# Shaping an antibody Fv against a cyclic nucleotide-binding domain-containing protein

Our target is a cyclic nucleotide-binding domain-containing protein from Roseobacteraceae.

Target sequence, whose residues carry no prefix: MPNDSFKDFATSLYSPAERIEEIIPDDLTDLAHVTRALNVSVAGTVRVITAGGDESDVFIAAGVPFPLRVTRVLATGTSATGIRGLY

Starting Fv, with heavy (H:) and light (L:) chains each numbered sequentially: VH: QVQLVQSGAEVKKPGSSVKVSCKASGYTFYPLSIHWVRQAPGQGLEWIGYIRIGTGKAEYNQKFKDKATITADESTNTAYMELSSLRSEDTAVYYCARFTLRVSYWGQGTLVTVSS VL: DIQMTQSPSTLSASVGDRVTITCSASSSIRQIHWYQQKPGKAPKLLIYTTSKLESGVPARFSGSGSGTEFTLTISSLQPDDFATYYCHQTYLKPSTFGQGTKVEVK

Every structure and binding effect here is predicted by computation, not measured in a laboratory.

## 1. H:Arg102 and L:Leu92

We begin with tryptophan in place of H:Arg102 and methionine in place of L:Leu92, and predicted binding is about the same. The indole lies against Glu21, Ala32 and His33, where arginine made little contact, while methionine stays as peripheral as leucine. The added packing brings no net gain, so the starting design remains our best so far, the incumbent.

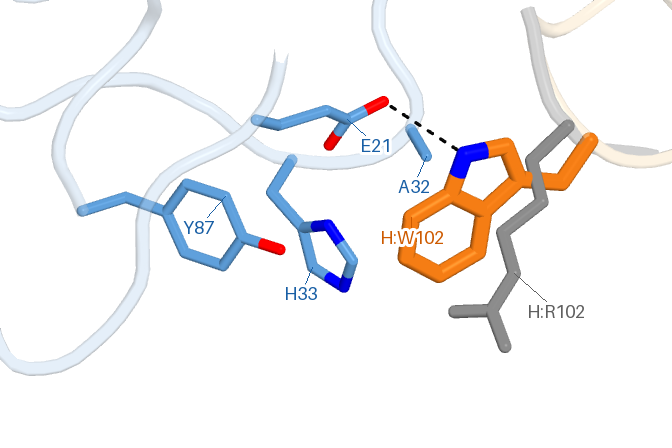
Tryptophan (orange) in place of H:Arg102 (gray), with target residues Glu21, Ala32, His33 and Tyr87 in blue. Dashes in these pictures mark polar contacts in a single prediction; only those that persist from model to model count as bonds in the text.

## 2. L:Tyr91 and L:Pro94

Next come phenylalanine in place of L:Tyr91 and tryptophan in place of L:Pro94, giving a poorer predicted binder. Phenylalanine keeps the contacts with Asp27 and Ala75 but loses a backbone hydrogen bond to Asp26, and L:Arg30 leaves Ile24. Tryptophan, for all its size, only grazes Leu28. Either change might have disturbed CDR-L3.

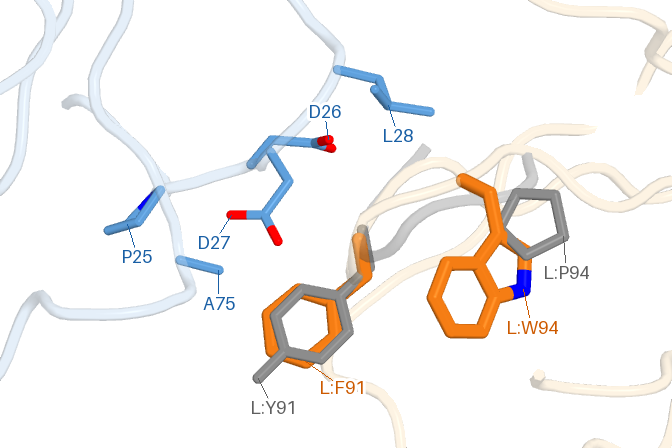
Phenylalanine in place of L:Tyr91 and tryptophan in place of L:Pro94, with Asp26, Asp27, Leu28 and Ala75.

## 3. H:Ser33 and L:Leu92

With isoleucine in place of H:Ser33 and valine in place of L:Leu92, the design is strongly disfavored by the calculation. No reliable complex emerges, so we have no new contacts to read. The serine hydrogen-bonds to Asp30 and Arg72, which an isoleucine side chain cannot do. That is a plausible cause, though valine may contribute.

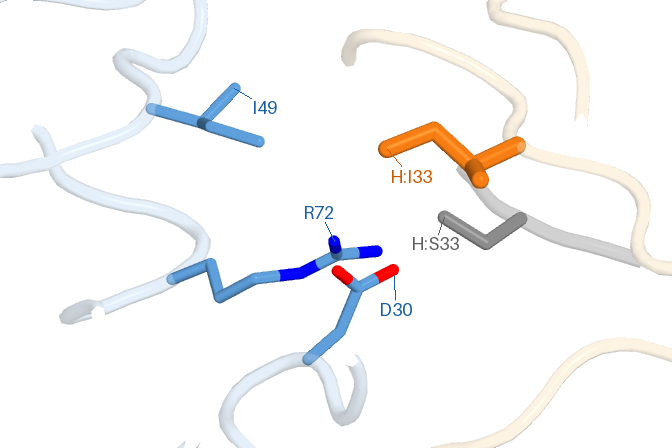
Isoleucine in place of H:Ser33, with Asp30, Ile49 and Arg72.

## 4. L:Thr90

Serine in place of L:Thr90 leaves the prediction essentially level. This CDR-L3 position still hydrogen-bonds to Asp26 and Thr29, and it adds a backbone bond to Asp27 and packing against Leu28. The methyl group seems dispensable while the hydroxyl remains. We keep threonine.

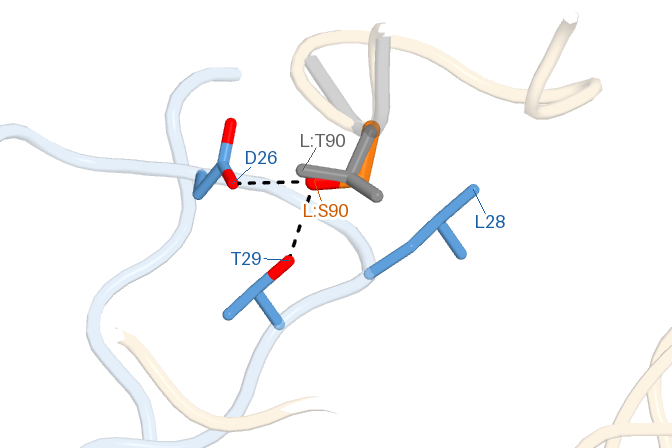
Serine in place of L:Thr90, with Asp26, Leu28 and Thr29.

## 5. H:Phe99 and L:Ser95

Now take tryptophan in place of H:Phe99 and alanine in place of L:Ser95. This is a better predicted binder and becomes the incumbent. The contacts hardly explain why: tryptophan keeps the same backbone bond to Asp30, and alanine, like serine, only brushes Leu28. Meanwhile L:Tyr91 trades its bond to Asp26 for packing against Pro25. We cannot divide the credit between the changes.

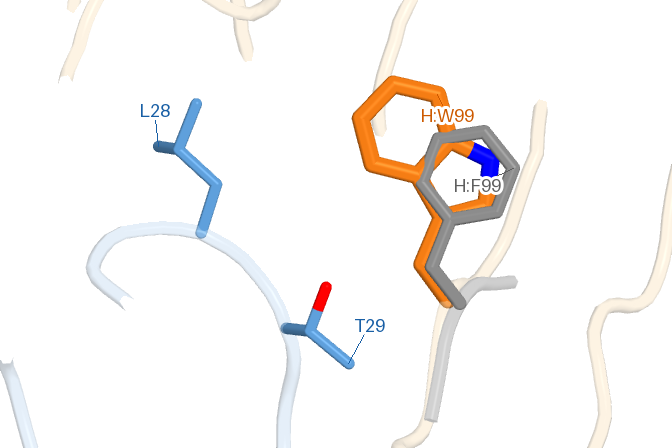
Tryptophan in place of H:Phe99, with Leu28 and Thr29.

## 6. H:Tyr50 and L:Leu92

Serine in place of H:Tyr50, together with tyrosine in place of L:Leu92, is favored by the calculation, and both carry forward. In CDR-H2, serine gives up packing against Leu28 and Arg72, along with a hydrogen bond to Arg72. In CDR-L3, the new ring settles against Ala75, which leucine scarcely reached. Perhaps that gain outweighs the loss, but this pair alone cannot tell us.

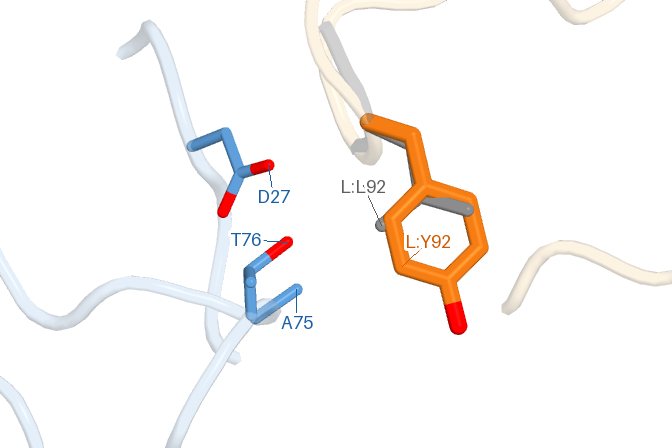
Tyrosine in place of L:Leu92, with Asp27, Ala75 and Thr76.

## 7. H:Glu59 and L:Lys93

Aspartate in place of H:Glu59 and valine in place of L:Lys93 make little predicted difference, and the incumbent stands. The shorter acid has no lasting target contact, and glutamate had little to lose. Valine preserves the backbone bond to Asp27 and the packing against Leu28, suggesting that these do not need lysine's charge.

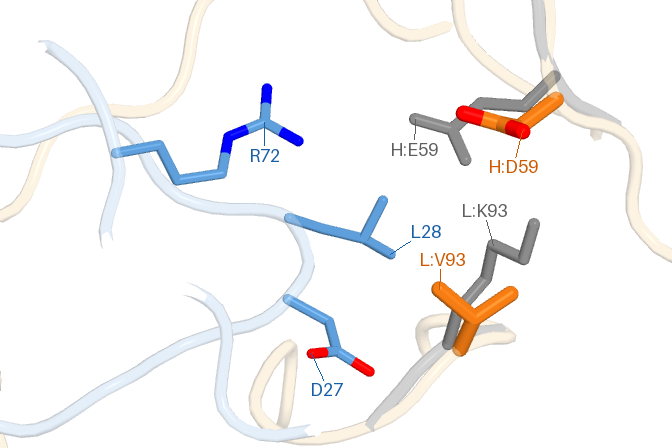
Valine in place of L:Lys93 and aspartate in place of H:Glu59, with Asp27, Leu28 and Arg72.

## 8. L:Thr90

What about lysine in place of L:Thr90? It gives a far poorer predicted binder. Contact with Leu28 survives, but the hydrogen bonds to Asp26 and Thr29 disappear, as does the backbone bond to Asp27. You might expect an acidic loop to welcome lysine. Since serine is tolerated, this spot more likely calls for a small side chain with a hydroxyl.

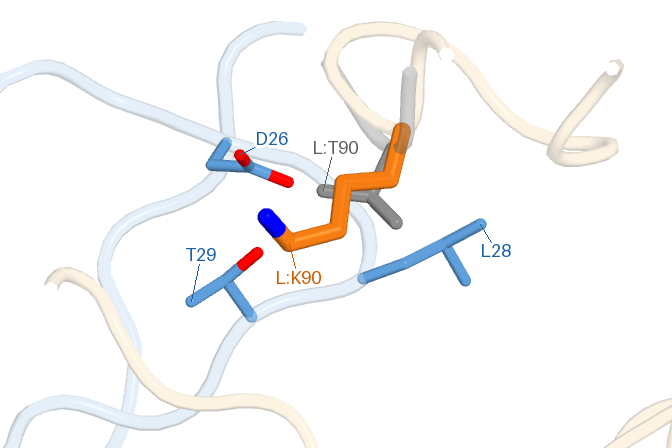
Lysine in place of L:Thr90, with Asp26, Leu28 and Thr29.

## 9. H:Thr100

Valine in place of H:Thr100 yields a better predicted binder, our new incumbent. We have exchanged a hydroxyl for a methyl in CDR-H3, yet either residue only skims the stretch from Thr29 to Ala32. Elsewhere, L:Lys93 gains packing against Asp27, and H:Leu101 loses it against Leu31. These contacts offer no clear explanation.

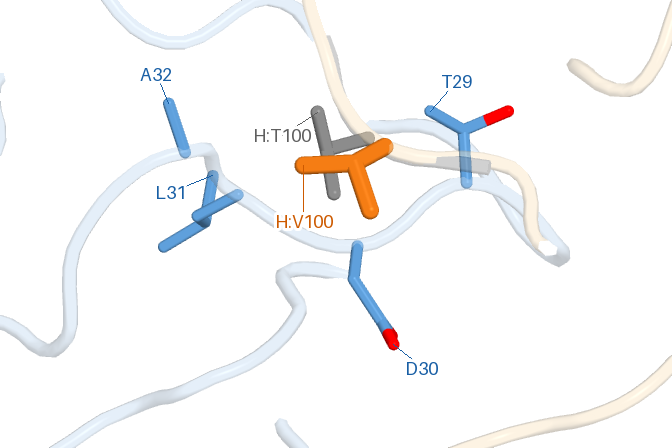
Valine in place of H:Thr100, with Thr29, Asp30, Leu31 and Ala32.

## 10. L:Gln31

With threonine in place of L:Gln31, the calculation is indifferent, so glutamine stays. The shorter CDR-L1 side chain still rests against Ile24 but loses the hydrogen bond to Asp26. That particular bond appears to be worth little.

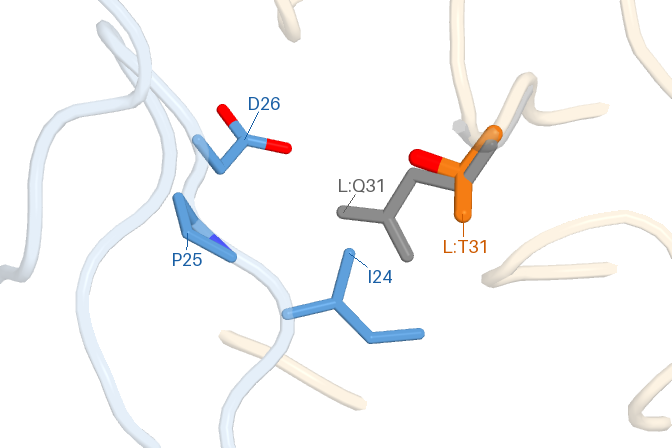
Threonine in place of L:Gln31, with Ile24, Pro25 and Asp26.

## 11. L:Tyr92

Glutamate in place of L:Tyr92 is disfavored by the calculation. Packing against Ala75 is lost, leaving only glancing contact with Asp27 and Thr76, and a carboxylate near Asp27 may also be repelled. This isolated change supports the idea that the tyrosine ring is useful here.

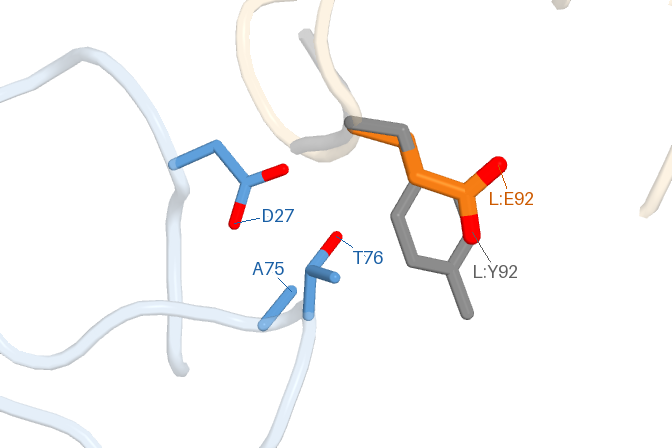
Glutamate in place of L:Tyr92, with Asp27, Ala75 and Thr76.

## 12. H:Arg98 and L:Tyr91

Now consider leucine in place of H:Arg98 and glycine in place of L:Tyr91. The result is a poorer predicted binder. Leucine forfeits the salt bridge to Asp30. Glycine keeps the backbone bond to Asp27 but has no ring to cover Ile24, Pro25 and Ala75. The salt bridge from H:Arg52 to Glu55 also goes, and any of these losses could matter.

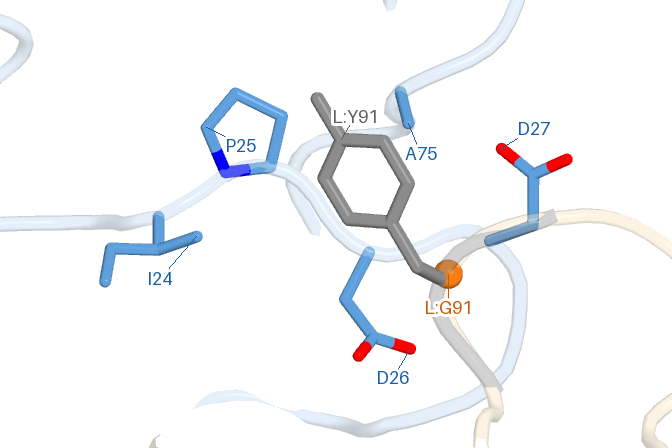
Glycine in place of L:Tyr91, with Ile24, Pro25, Asp27 and Ala75.

## 13. L:Tyr91 and L:Ala95

Proline in place of L:Tyr91, paired with tyrosine in place of L:Ala95, is heavily disfavored by the calculation. The Fv cannot be placed on the target with confidence. Proline removes the aromatic ring and constrains a backbone that bonds to Asp27, while tyrosine might crowd the loop near Leu28. Both explanations are conjecture.

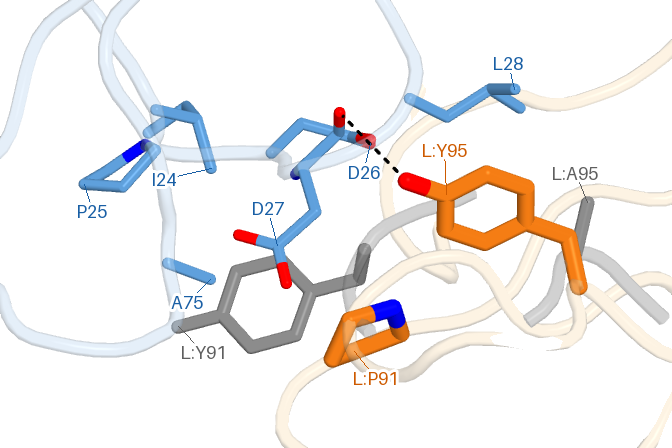
Proline in place of L:Tyr91 and tyrosine in place of L:Ala95, with Ile24, Pro25, Asp27, Leu28 and Ala75.

## 14. H:Tyr30

Phenylalanine in place of H:Tyr30 roughly ties with the incumbent in the prediction and is not adopted. Either ring in CDR-H1 makes only faint contact with Val34, Ala51 and Thr71, so the hydroxyl seems to add little.

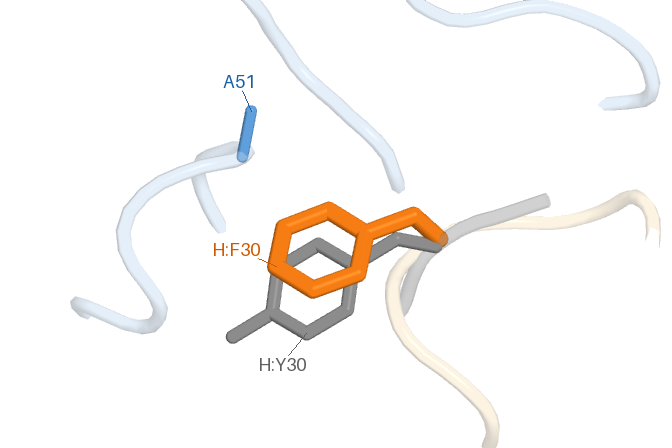
Phenylalanine in place of H:Tyr30, with Ala51.

## 15. L:His33

We turn to tyrosine in place of L:His33, and predicted binding hardly moves. The larger ring remains at the margin of Asp26 and Thr29 without forming a new bond to either. Histidine stays.

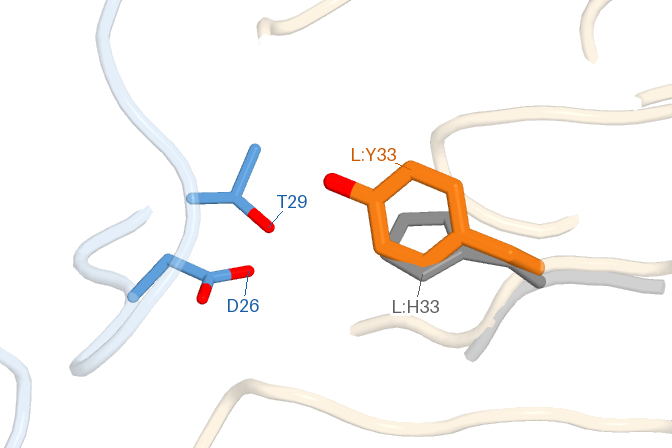
Tyrosine in place of L:His33, with Asp26 and Thr29.

## 16. H:Trp99

Glycine in place of H:Trp99 makes a much poorer predicted binder. The backbone bond to Asp30 persists, but the Fv shifts on the target, breaking the salt bridges from H:Arg98 to Asp30 and from H:Arg52 to Glu55. A bulky aromatic, whether phenylalanine or tryptophan, probably braces CDR-H3 in a way that flexible glycine cannot.

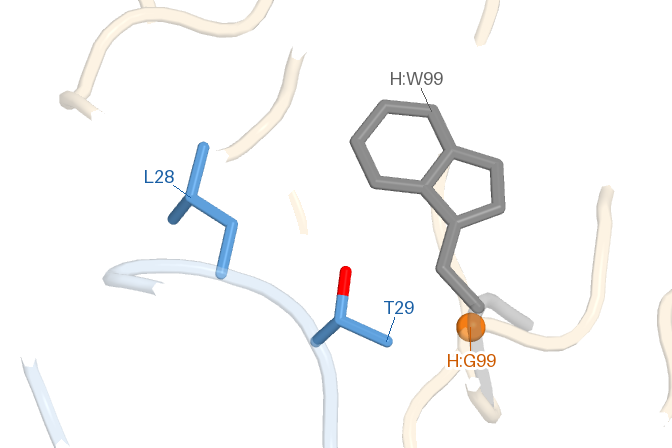
Glycine in place of H:Trp99, with Leu28 and Thr29.

## 17. L:His33

Glutamine in place of L:His33 is neither favored nor disfavored by the calculation, so the incumbent holds. The amide just grazes Asp26 and no longer reaches Thr29. With histidine, tyrosine and glutamine faring alike, this CDR-L1 position looks permissive.

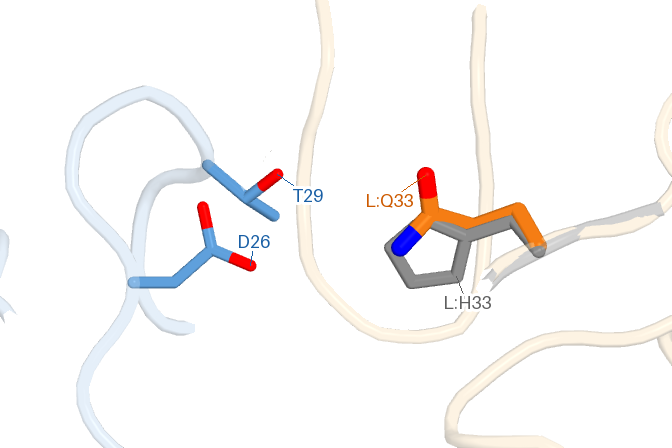
Glutamine in place of L:His33, with Asp26 and Thr29.

## 18. H:Pro31

Alanine in place of H:Pro31 gives a comparable predicted binder, and proline is retained. Both sit against Thr71, so a small nonpolar side chain appears sufficient here, even without proline's rigidity.

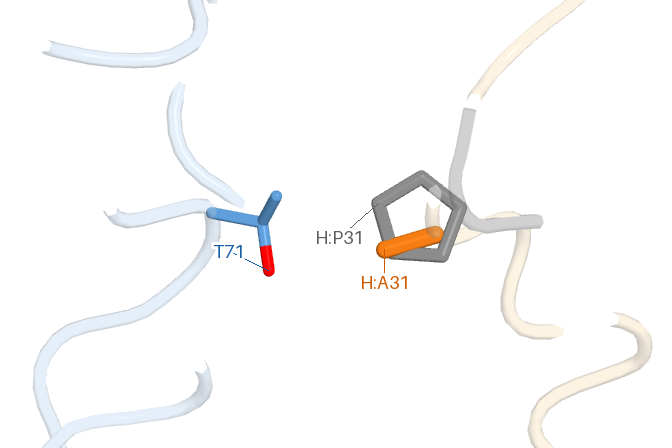
Alanine in place of H:Pro31, with Thr71.

## What this target wants

The best design overall is design 9, a far better predicted binder than the start. It carries the new residues H:Ser50, H:Trp99, H:Val100, L:Tyr92 and L:Ala95.

Its sequence is: VH: QVQLVQSGAEVKKPGSSVKVSCKASGYTFYPLSIHWVRQAPGQGLEWIGSIRIGTGKAEYNQKFKDKATITADESTNTAYMELSSLRSEDTAVYYCARWVLRVSYWGQGTLVTVSS VL: DIQMTQSPSTLSASVGDRVTITCSASSSIRQIHWYQQKPGKAPKLLIYTTSKLESGVPARFSGSGSGTEFTLTISSLQPDDFATYYCHQTYYKPATFGQGTKVEVK

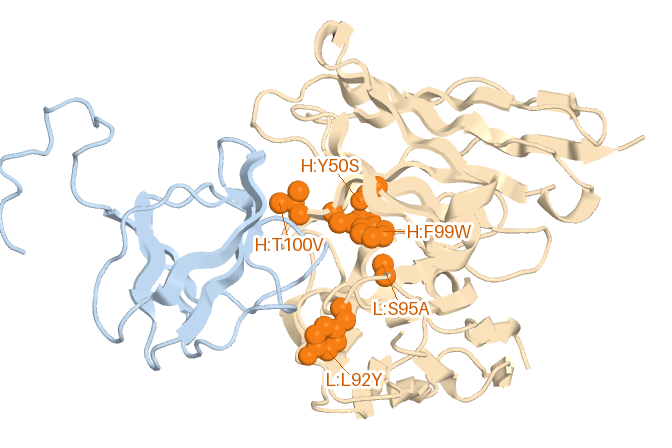
The whole final complex, with the target pale blue, the binder pale orange and side chains that differ from the start as orange spheres.

The predictions favor a binder that grips the acidic loop from Ile24 to Asp30 with both chains. On the light chain, they favor a small hydroxyl side chain, as in L:Thr90, for Asp26 and Thr29. They also favor the rings of L:Tyr91, over Ile24, Pro25 and Ala75, and L:Tyr92, against Ala75, while the CDR-L3 backbone bonds to Asp27 and Leu28.

On the heavy chain, the favored design has bulky H:Trp99 and nonpolar H:Val100, neither explained by direct side-chain contact. Positively charged H:Arg98 and H:Arg52 pair with Asp30 and Glu55, small polar H:Ser33 bonds to Arg72, and H:His35 and H:Trp47 cradle Leu28, although none of these is tested alone.

The predictions argue against lysine in place of L:Thr90, glutamate in place of L:Tyr92 and glycine in place of H:Trp99. Less directly, the paired changes caution against adding hydrophobic bulk at H:Ser33, removing the charge of H:Arg98, or reshaping CDR-L3 at L:Tyr91, L:Pro94 and L:Ala95.